Q: The target is an acetyltransferase (GNAT) domain-containing protein from Anaerocolumna: MVEGKFLRSEDGFSDSLKIRKKVFVEEMGFTVESVMDEWDSIAEHVIVYNEEHKIVAAGRLTLMDKQFWISQVAVLKEERGKYYGDFVVRMLVDRVFRNNGQEIWVKADENTFLFFAKIGFTAIENVPDEKEYKWVIMNLNKCNLFKKCGK

The starting minibinder is: MSIYRLEIVENEEEAEKVLLEAVDDALKEPDVHRFVQIVIEEDGDTVYITLEDGKANIITRRGGEEAEREEVDLEELRRRLRR

Predicted complex (target, then binder):
């Protein structure tokens, strides 16, 4: 049985950071400084265990200026293609909607755009792209997810 | 803290059996959030099901677009699956 949980604030977020470092630093070559930021101390962090009870995926939810943002979604290379990243994002979405949030934001690039789109995120018109990176701001609205959005 | 469980079904022939087991488990452990994802490879269709708070929310996507949604009580869903 695949299991996911939110890390308790008293336990910190070292388990999620470990997954981030394996993916973003060891695999992708980013610096250690680039995979942590000041939002980590106030964020909600999730981890996913595979059926062998090993931690294989992580993600993060922040509330910034009344907007919920998903970030730091990471899945170990050897564990990809098993829907663990999808599960991370859906757990975070469930947390937002359970707490009366109506929408959720992500930054996607060419490598992650289709992943978020398959979950139900849509690109936002009129959001400027950064010239050095092709980032797209994407949004998931509670109404769009459940088809029965009123106008 | 809240516990989440995921079941993935890539074999359509076993989908109802796996879903029935998940519904039975959800009724026994109502505090656990359960997600069931049924993947239909050839058509790009998926069925995504949440089992939470005594209810199932069933979302069907066709060609990657949301096509239909149903909400049903877990006990009613169990009756349907056992028929």
């Amino acid at each position: 049985m695949v299991e996911g949980k939110f890390l308790r604030s008293e336990d910190g977020f070292s388990d999620s950071l470990k997954i981030r470092k394996k993916v973003f630093v060891e695999e992708m070559g980013f610096t250690v400084e680039s995979v942590m930021d000041e939002w980590d101390s106030i964020a909600e962090h999730v981890i996913v265990y595979n059926e062998e009870h090993k931690i294989v995926a992580a993600g993060r939810l922040t509330l910034m200026d009344k907007q919920f943002w998903i970030s730091q979604v990471a899945v170990l290379k050897e564990e990809r293609g098993k829907y663990y990243g999808d599960f991370v994002v859906r757990m975070l979405v469930d947390r937002v909607f359970r707490n009366n949030g109506q929408e959720i934001w992500v930054k996607a690039d060419e490598n992650t755009f289709l992943f978020f789109a398959k979950i139900g995120f849509t690109a936002i018109e009129n959001v400027p792209d950064e010239k050095e990176y092709k980032w797209v701001i994407m949004n998931l609205n509670k109404c769009n997810l459940f088809k029965k959005c009123g106008k | 803290m809240s516990i989440y469980r995921l079941e993935i079904v890539e074999n359509e022939e076993e989908a109802e059996k796996v879903l029935l087991e998940a519904v039975d488990d959800a009724l026994k452990e109502p505090d656990v959030h359960r997600f069931v994802q049924i993947v239909i490879e050839e058509d790009g269709d998926t069925v995504y099901i949440t089992l939470e708070d005594g209810k199932a929310n069933i979302i069907t996507r066709r060609g990657g677009e949301e096509a239909e949604r149903e909400e049903v009580d877990l006990e009613e869903l169990r009756r349907r699956l056992r028929r």

A: All structures and outcomes here are predictions, not measurements, and real binding may differ.

Q: What does E68M do in the binder?

A: It is predicted to be tolerated. On strand 5, E68 only grazes target K147, and methionine finds no stable partner, so little is at stake. The starting design remains the best design so far.

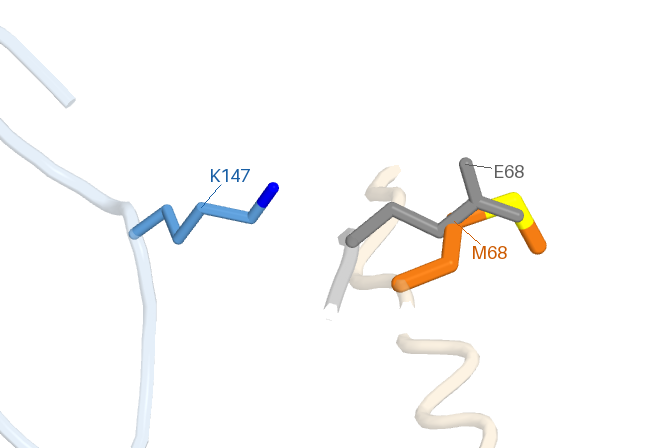
E68M is shown near target K147, with the old side chain gray, the new one orange and the target residue blue. These views use one predicted model apiece and draw its polar contacts as dashes; the text counts only contacts that most of the models share.

Q: What about L6K with F35I?

A: This mutant is predicted to be severely damaging and is dropped. L6, on strand 1, pairs its backbone with target V2 and touches target F87. F35, on strand 2, rests against target F87, R90 and M91. The mutant cannot be placed reliably on the target. A charge and a smaller side chain probably disrupt this largely hydrophobic patch, though neither can be blamed individually.

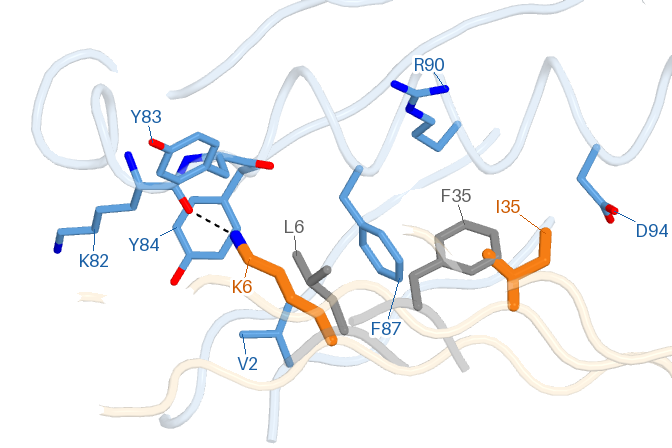
L6K and F35I are shown with target residues including V2, F87 and R90.

Q: And Y48F?

A: It is predicted to improve binding and is carried forward. Either ring on strand 3 lies against target R90, so the hydroxyl appears unnecessary. Binder Q37 also gains a hydrogen bond to target D86, which may contribute.

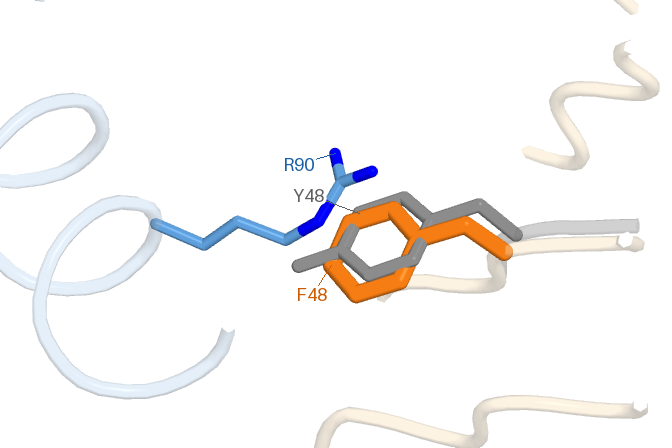
Y48F is shown beside target R90.

Q: How do I8L and Q37K fare?

A: They are predicted to be tolerated, but are not kept. Leucine preserves strand 1's contact with target Y83. On strand 2, lysine turns the hydrogen bond to target D86 into a salt bridge, but approaches the target's positive R90, so attraction and repulsion may cancel.

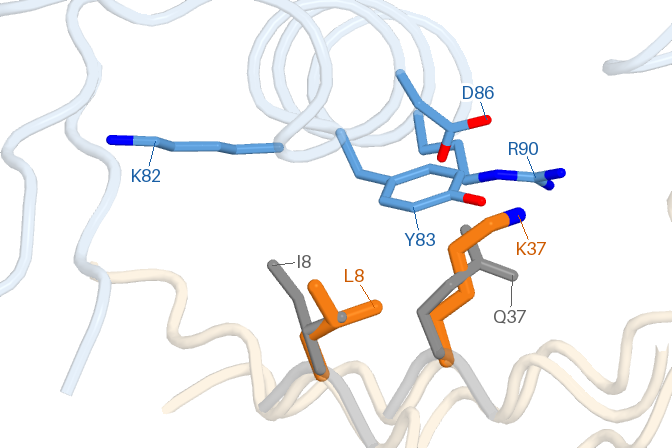
I8L and Q37K are shown with target K82, Y83, D86 and R90.

Q: What happens with E52G and E65R?

A: The pair is predicted to impair binding and is discarded. Glycine removes strand 3's salt bridge to target R98, along with a possible repulsion from target D94, and binder Q37 loses its bond to target D86. Position 65, on strand 5, has no lasting contact either way. The lost bonds or glycine's flexibility could be responsible, but neither replacement is isolated.

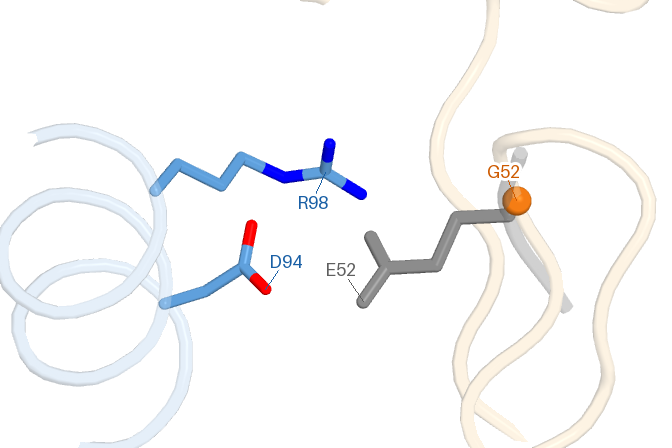
E52G is shown with target D94 and R98.

Q: And E66R with R69F?

A: These strand 5 replacements are predicted to be neutral and are left out. Position 66 stays free of the target, while phenylalanine makes fuller contact with target F146 than arginine does. Binder R5 also meets target E3, without evident benefit.

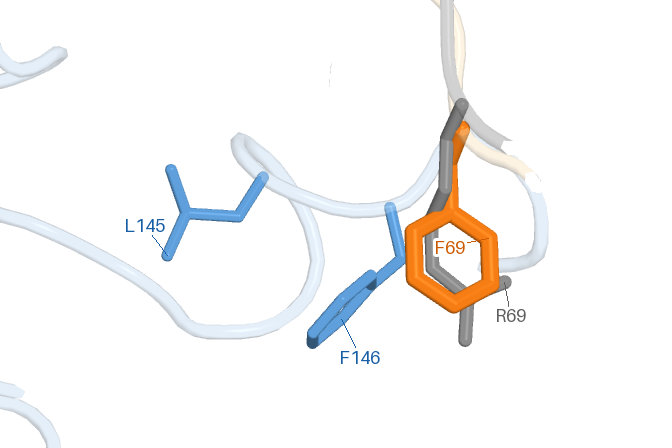
R69F is shown with target L145 and F146.

Q: What does I58V do?

A: It is predicted to be tolerated. Neither side chain on strand 4 engages the target consistently, and both suit a strand. The best design so far still carries only Y48F.

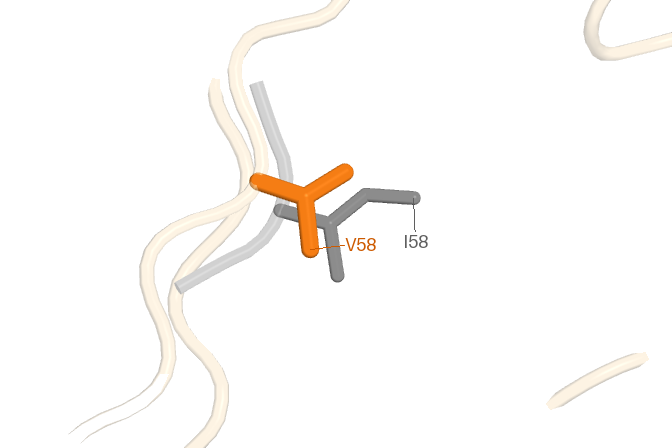
I58V is shown with no target residue close enough to draw.

Q: What about I3M with E7K?

A: This strand 1 pair is predicted to be advantageous and joins Y48F in the best design so far. Position 3 gives up its contact with target E3. Lysine keeps position 7 against target M1 and adds a salt bridge to target E51, which glutamate would tend to repel. Binder L6 now reaches target Y83 and Y84, and binder I8 reaches target K82, although strand 2 loses some contacts. The charge reversal is a plausible cause, but the gain belongs to the pair.

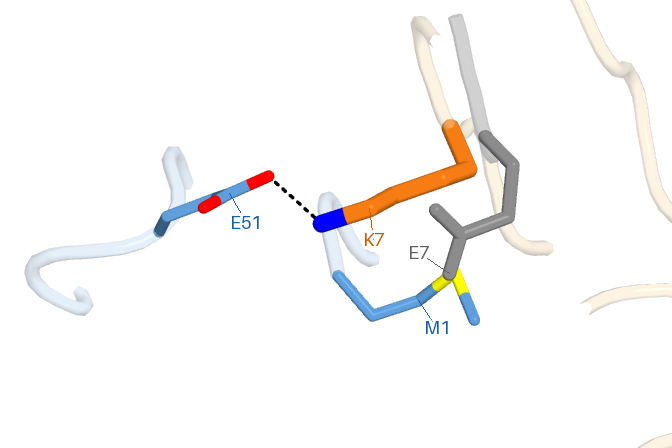
E7K is shown with target M1 and E51.

Q: How do E41L and T50S fare?

A: They are predicted to be damaging and are dropped. The new loop leucine only brushes target Y83. On strand 3, threonine grazes target D94, and serine grazes both that and target R98. Binder K7 loses its salt bridge, but the faint local contacts explain little.

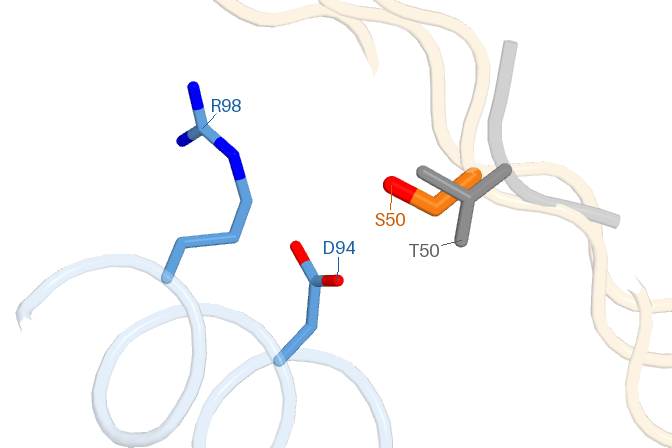
T50S is shown with target D94 and R98.

Q: And T46M with G63P?

A: This mutant is predicted to be tolerated and is not adopted. Methionine on strand 3 newly reaches target Y83, while loop position 63 stays uninvolved. Binder R61 gains a hydrogen bond to the backbone of target I119. These additions may offset the loss of binder K7's salt bridge.

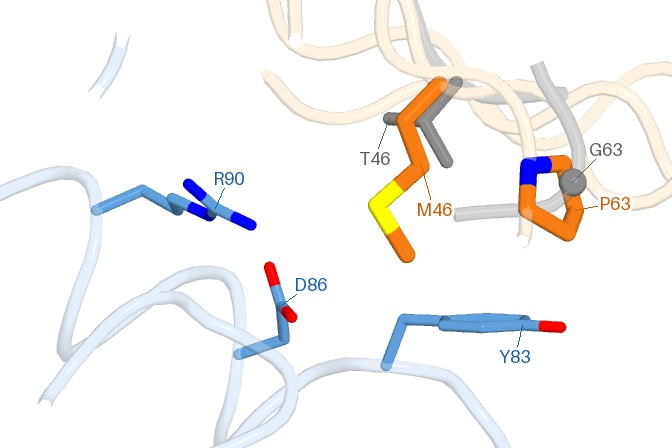
T46M and G63P are shown with target Y83, D86 and R90.

Q: What happens with S2R and Y4H?

A: Together they are predicted to impair binding greatly and are discarded. On strand 1, S2 only skims target R98, whereas arginine bridges to target D94 and brings a like charge against R98. Histidine keeps tyrosine's backbone pairing with target G4 and contacts with target F6, F87 and M91, but loses D94. Binder H33 also loses its hydrogen bonds to target D94 and R98, suggesting that the pair upsets this polar network.

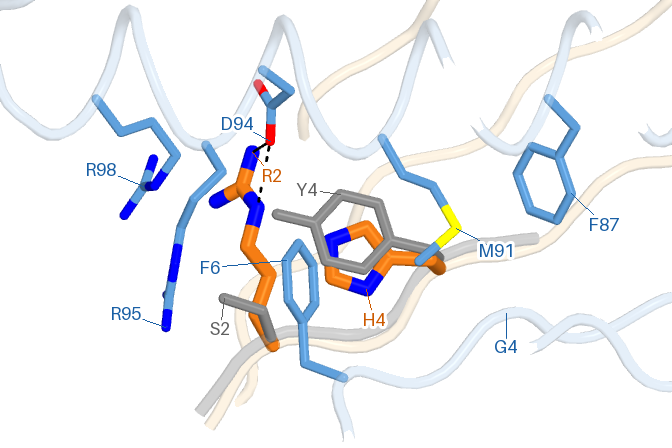
S2R and Y4H are shown with target residues including F6, F87, D94 and R98.

Q: What about T50S alone?

A: It is predicted to be severely damaging, so threonine stays. Serine turns a glancing contact with target D94 into a hydrogen bond, yet binder K7 and I8 lose target E51 and K82, respectively. Threonine's branched side chain may support the sheet better. The contacts do not explain why the damage is milder alongside E41L.

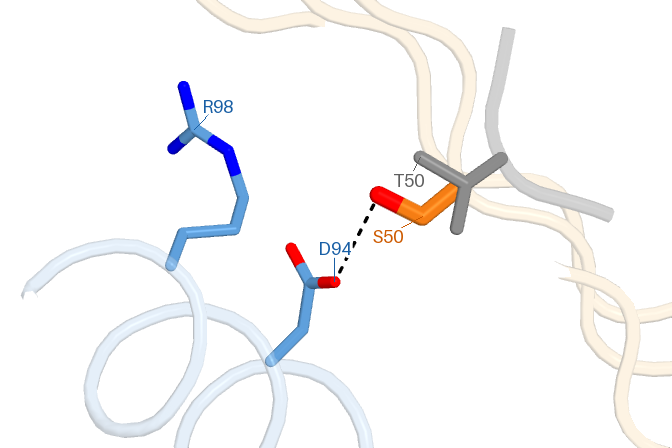
T50S is shown beside target D94 and R98.

Q: And Q37F?

A: It is predicted to impair binding and is not kept. The ring on strand 2 touches target D86 and F87, but cannot reproduce glutamine's hydrogen bond to D86, and binder K7's salt bridge disappears. Since lysine is tolerated here alongside I8L, the aspartate seems to prefer a polar partner.

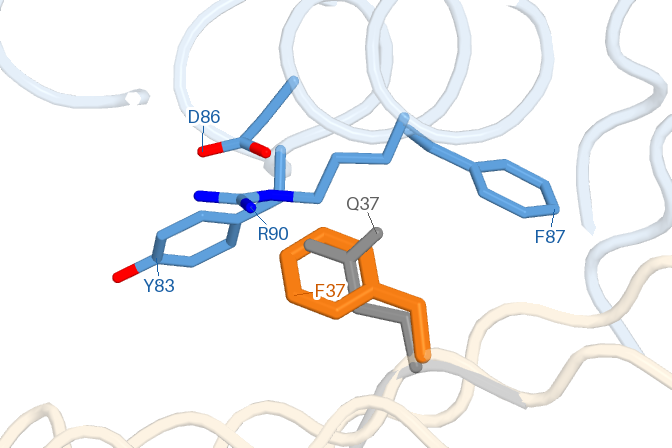
Q37F is shown with target Y83, D86, F87 and R90.

Q: How do Y4F and D31E fare?

A: They are predicted to be tolerated, leaving the best design so far unchanged. Phenylalanine retains tyrosine's backbone pairing and ring contacts, losing only the hydrogen bond to target D94. Loop position 31 has no stable target partner either way. The ring at position 4 appears to matter more than its hydroxyl.

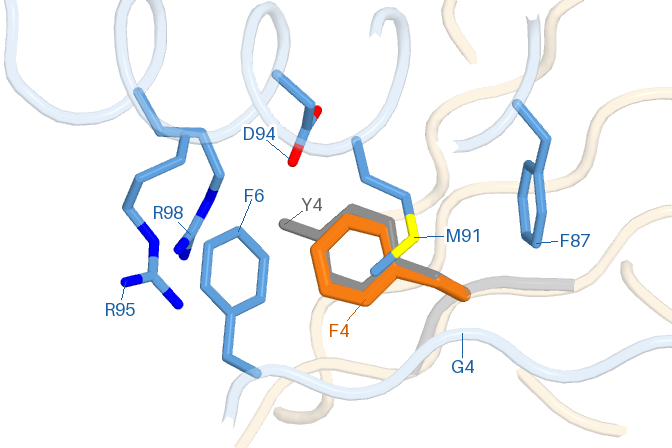
Y4F is shown with target residues including G4, F6, F87, M91 and D94.

Q: What does K7R do?

A: It is predicted to be damaging and is dropped. Arginine keeps the charge and the contact with target M1, but misses target E51. Binder L6 loses target Y83 and Y84, and binder I8 loses target K82. New contacts at binder S2 and M3 apparently do not compensate.

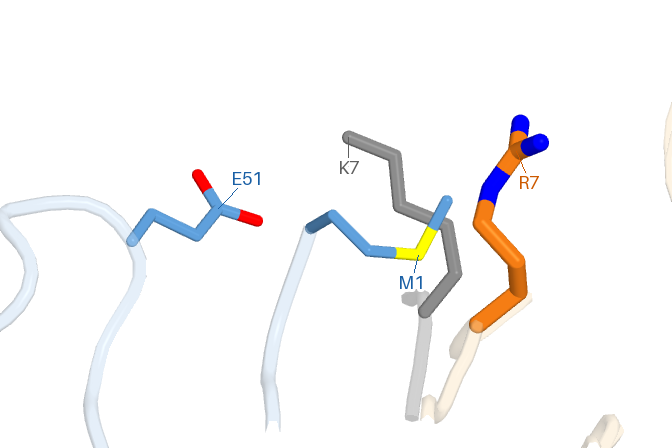
K7R is shown with target M1 and E51.

Q: And K7Q?

A: It is predicted to impair binding, so lysine stays. Glutamine still touches target M1 but cannot form the salt bridge, and binder L6 and I8 lose the same contacts as with arginine. Both lysine's charge and its shape may help seat strand 1.

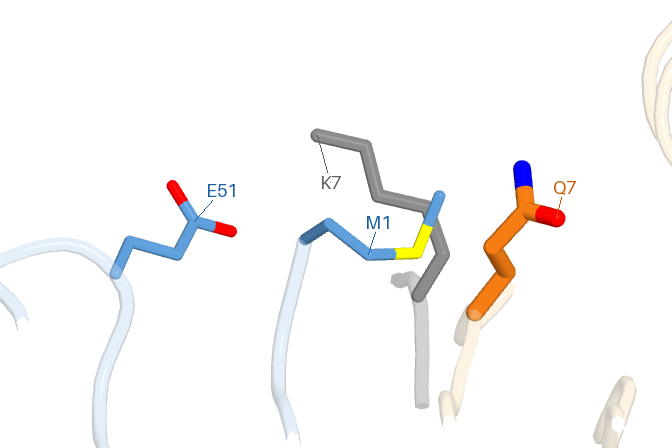
K7Q is shown with target M1 and E51.

Q: Which design is best overall?

A: The one carrying I3M, E7K and Y48F, which has a confidently modelled interface and is predicted to bind far better than the start: MSMYRLKIVENEEEAEKVLLEAVDDALKEPDVHRFVQIVIEEDGDTVFITLEDGKANIITRRGGEEAEREEVDLEELRRRLRR

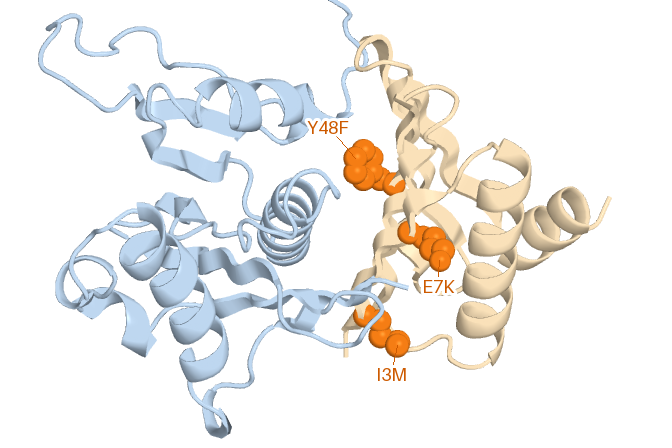
The final complex is shown with the target pale blue, the binder pale orange and the side chains changed from the start as orange spheres.

Q: What does this target want from a binder?

A: The predictions favor a first strand whose positions 4 and 6 pair backbones with target G4 and V2. Hydrophobic side chains cover the patch around target Y83 and F87: tyrosine or phenylalanine at binder position 4, isoleucine or leucine at 8, and L6, F35 and V39. Phenylalanine is preferred to tyrosine at 48, against target R90.

Around that core, they favor lysine at 7 for target E51, a hydrogen bond donor at 37 for target D86, H33 for target D94 and R98, and threonine at 50. They disfavor arginine or glutamine at 7, phenylalanine at 37 and serine at 50, as well as L6K with F35I, S2R with Y4H, and E52G with E65R. Extra contact from strand 5 brings no predicted gain.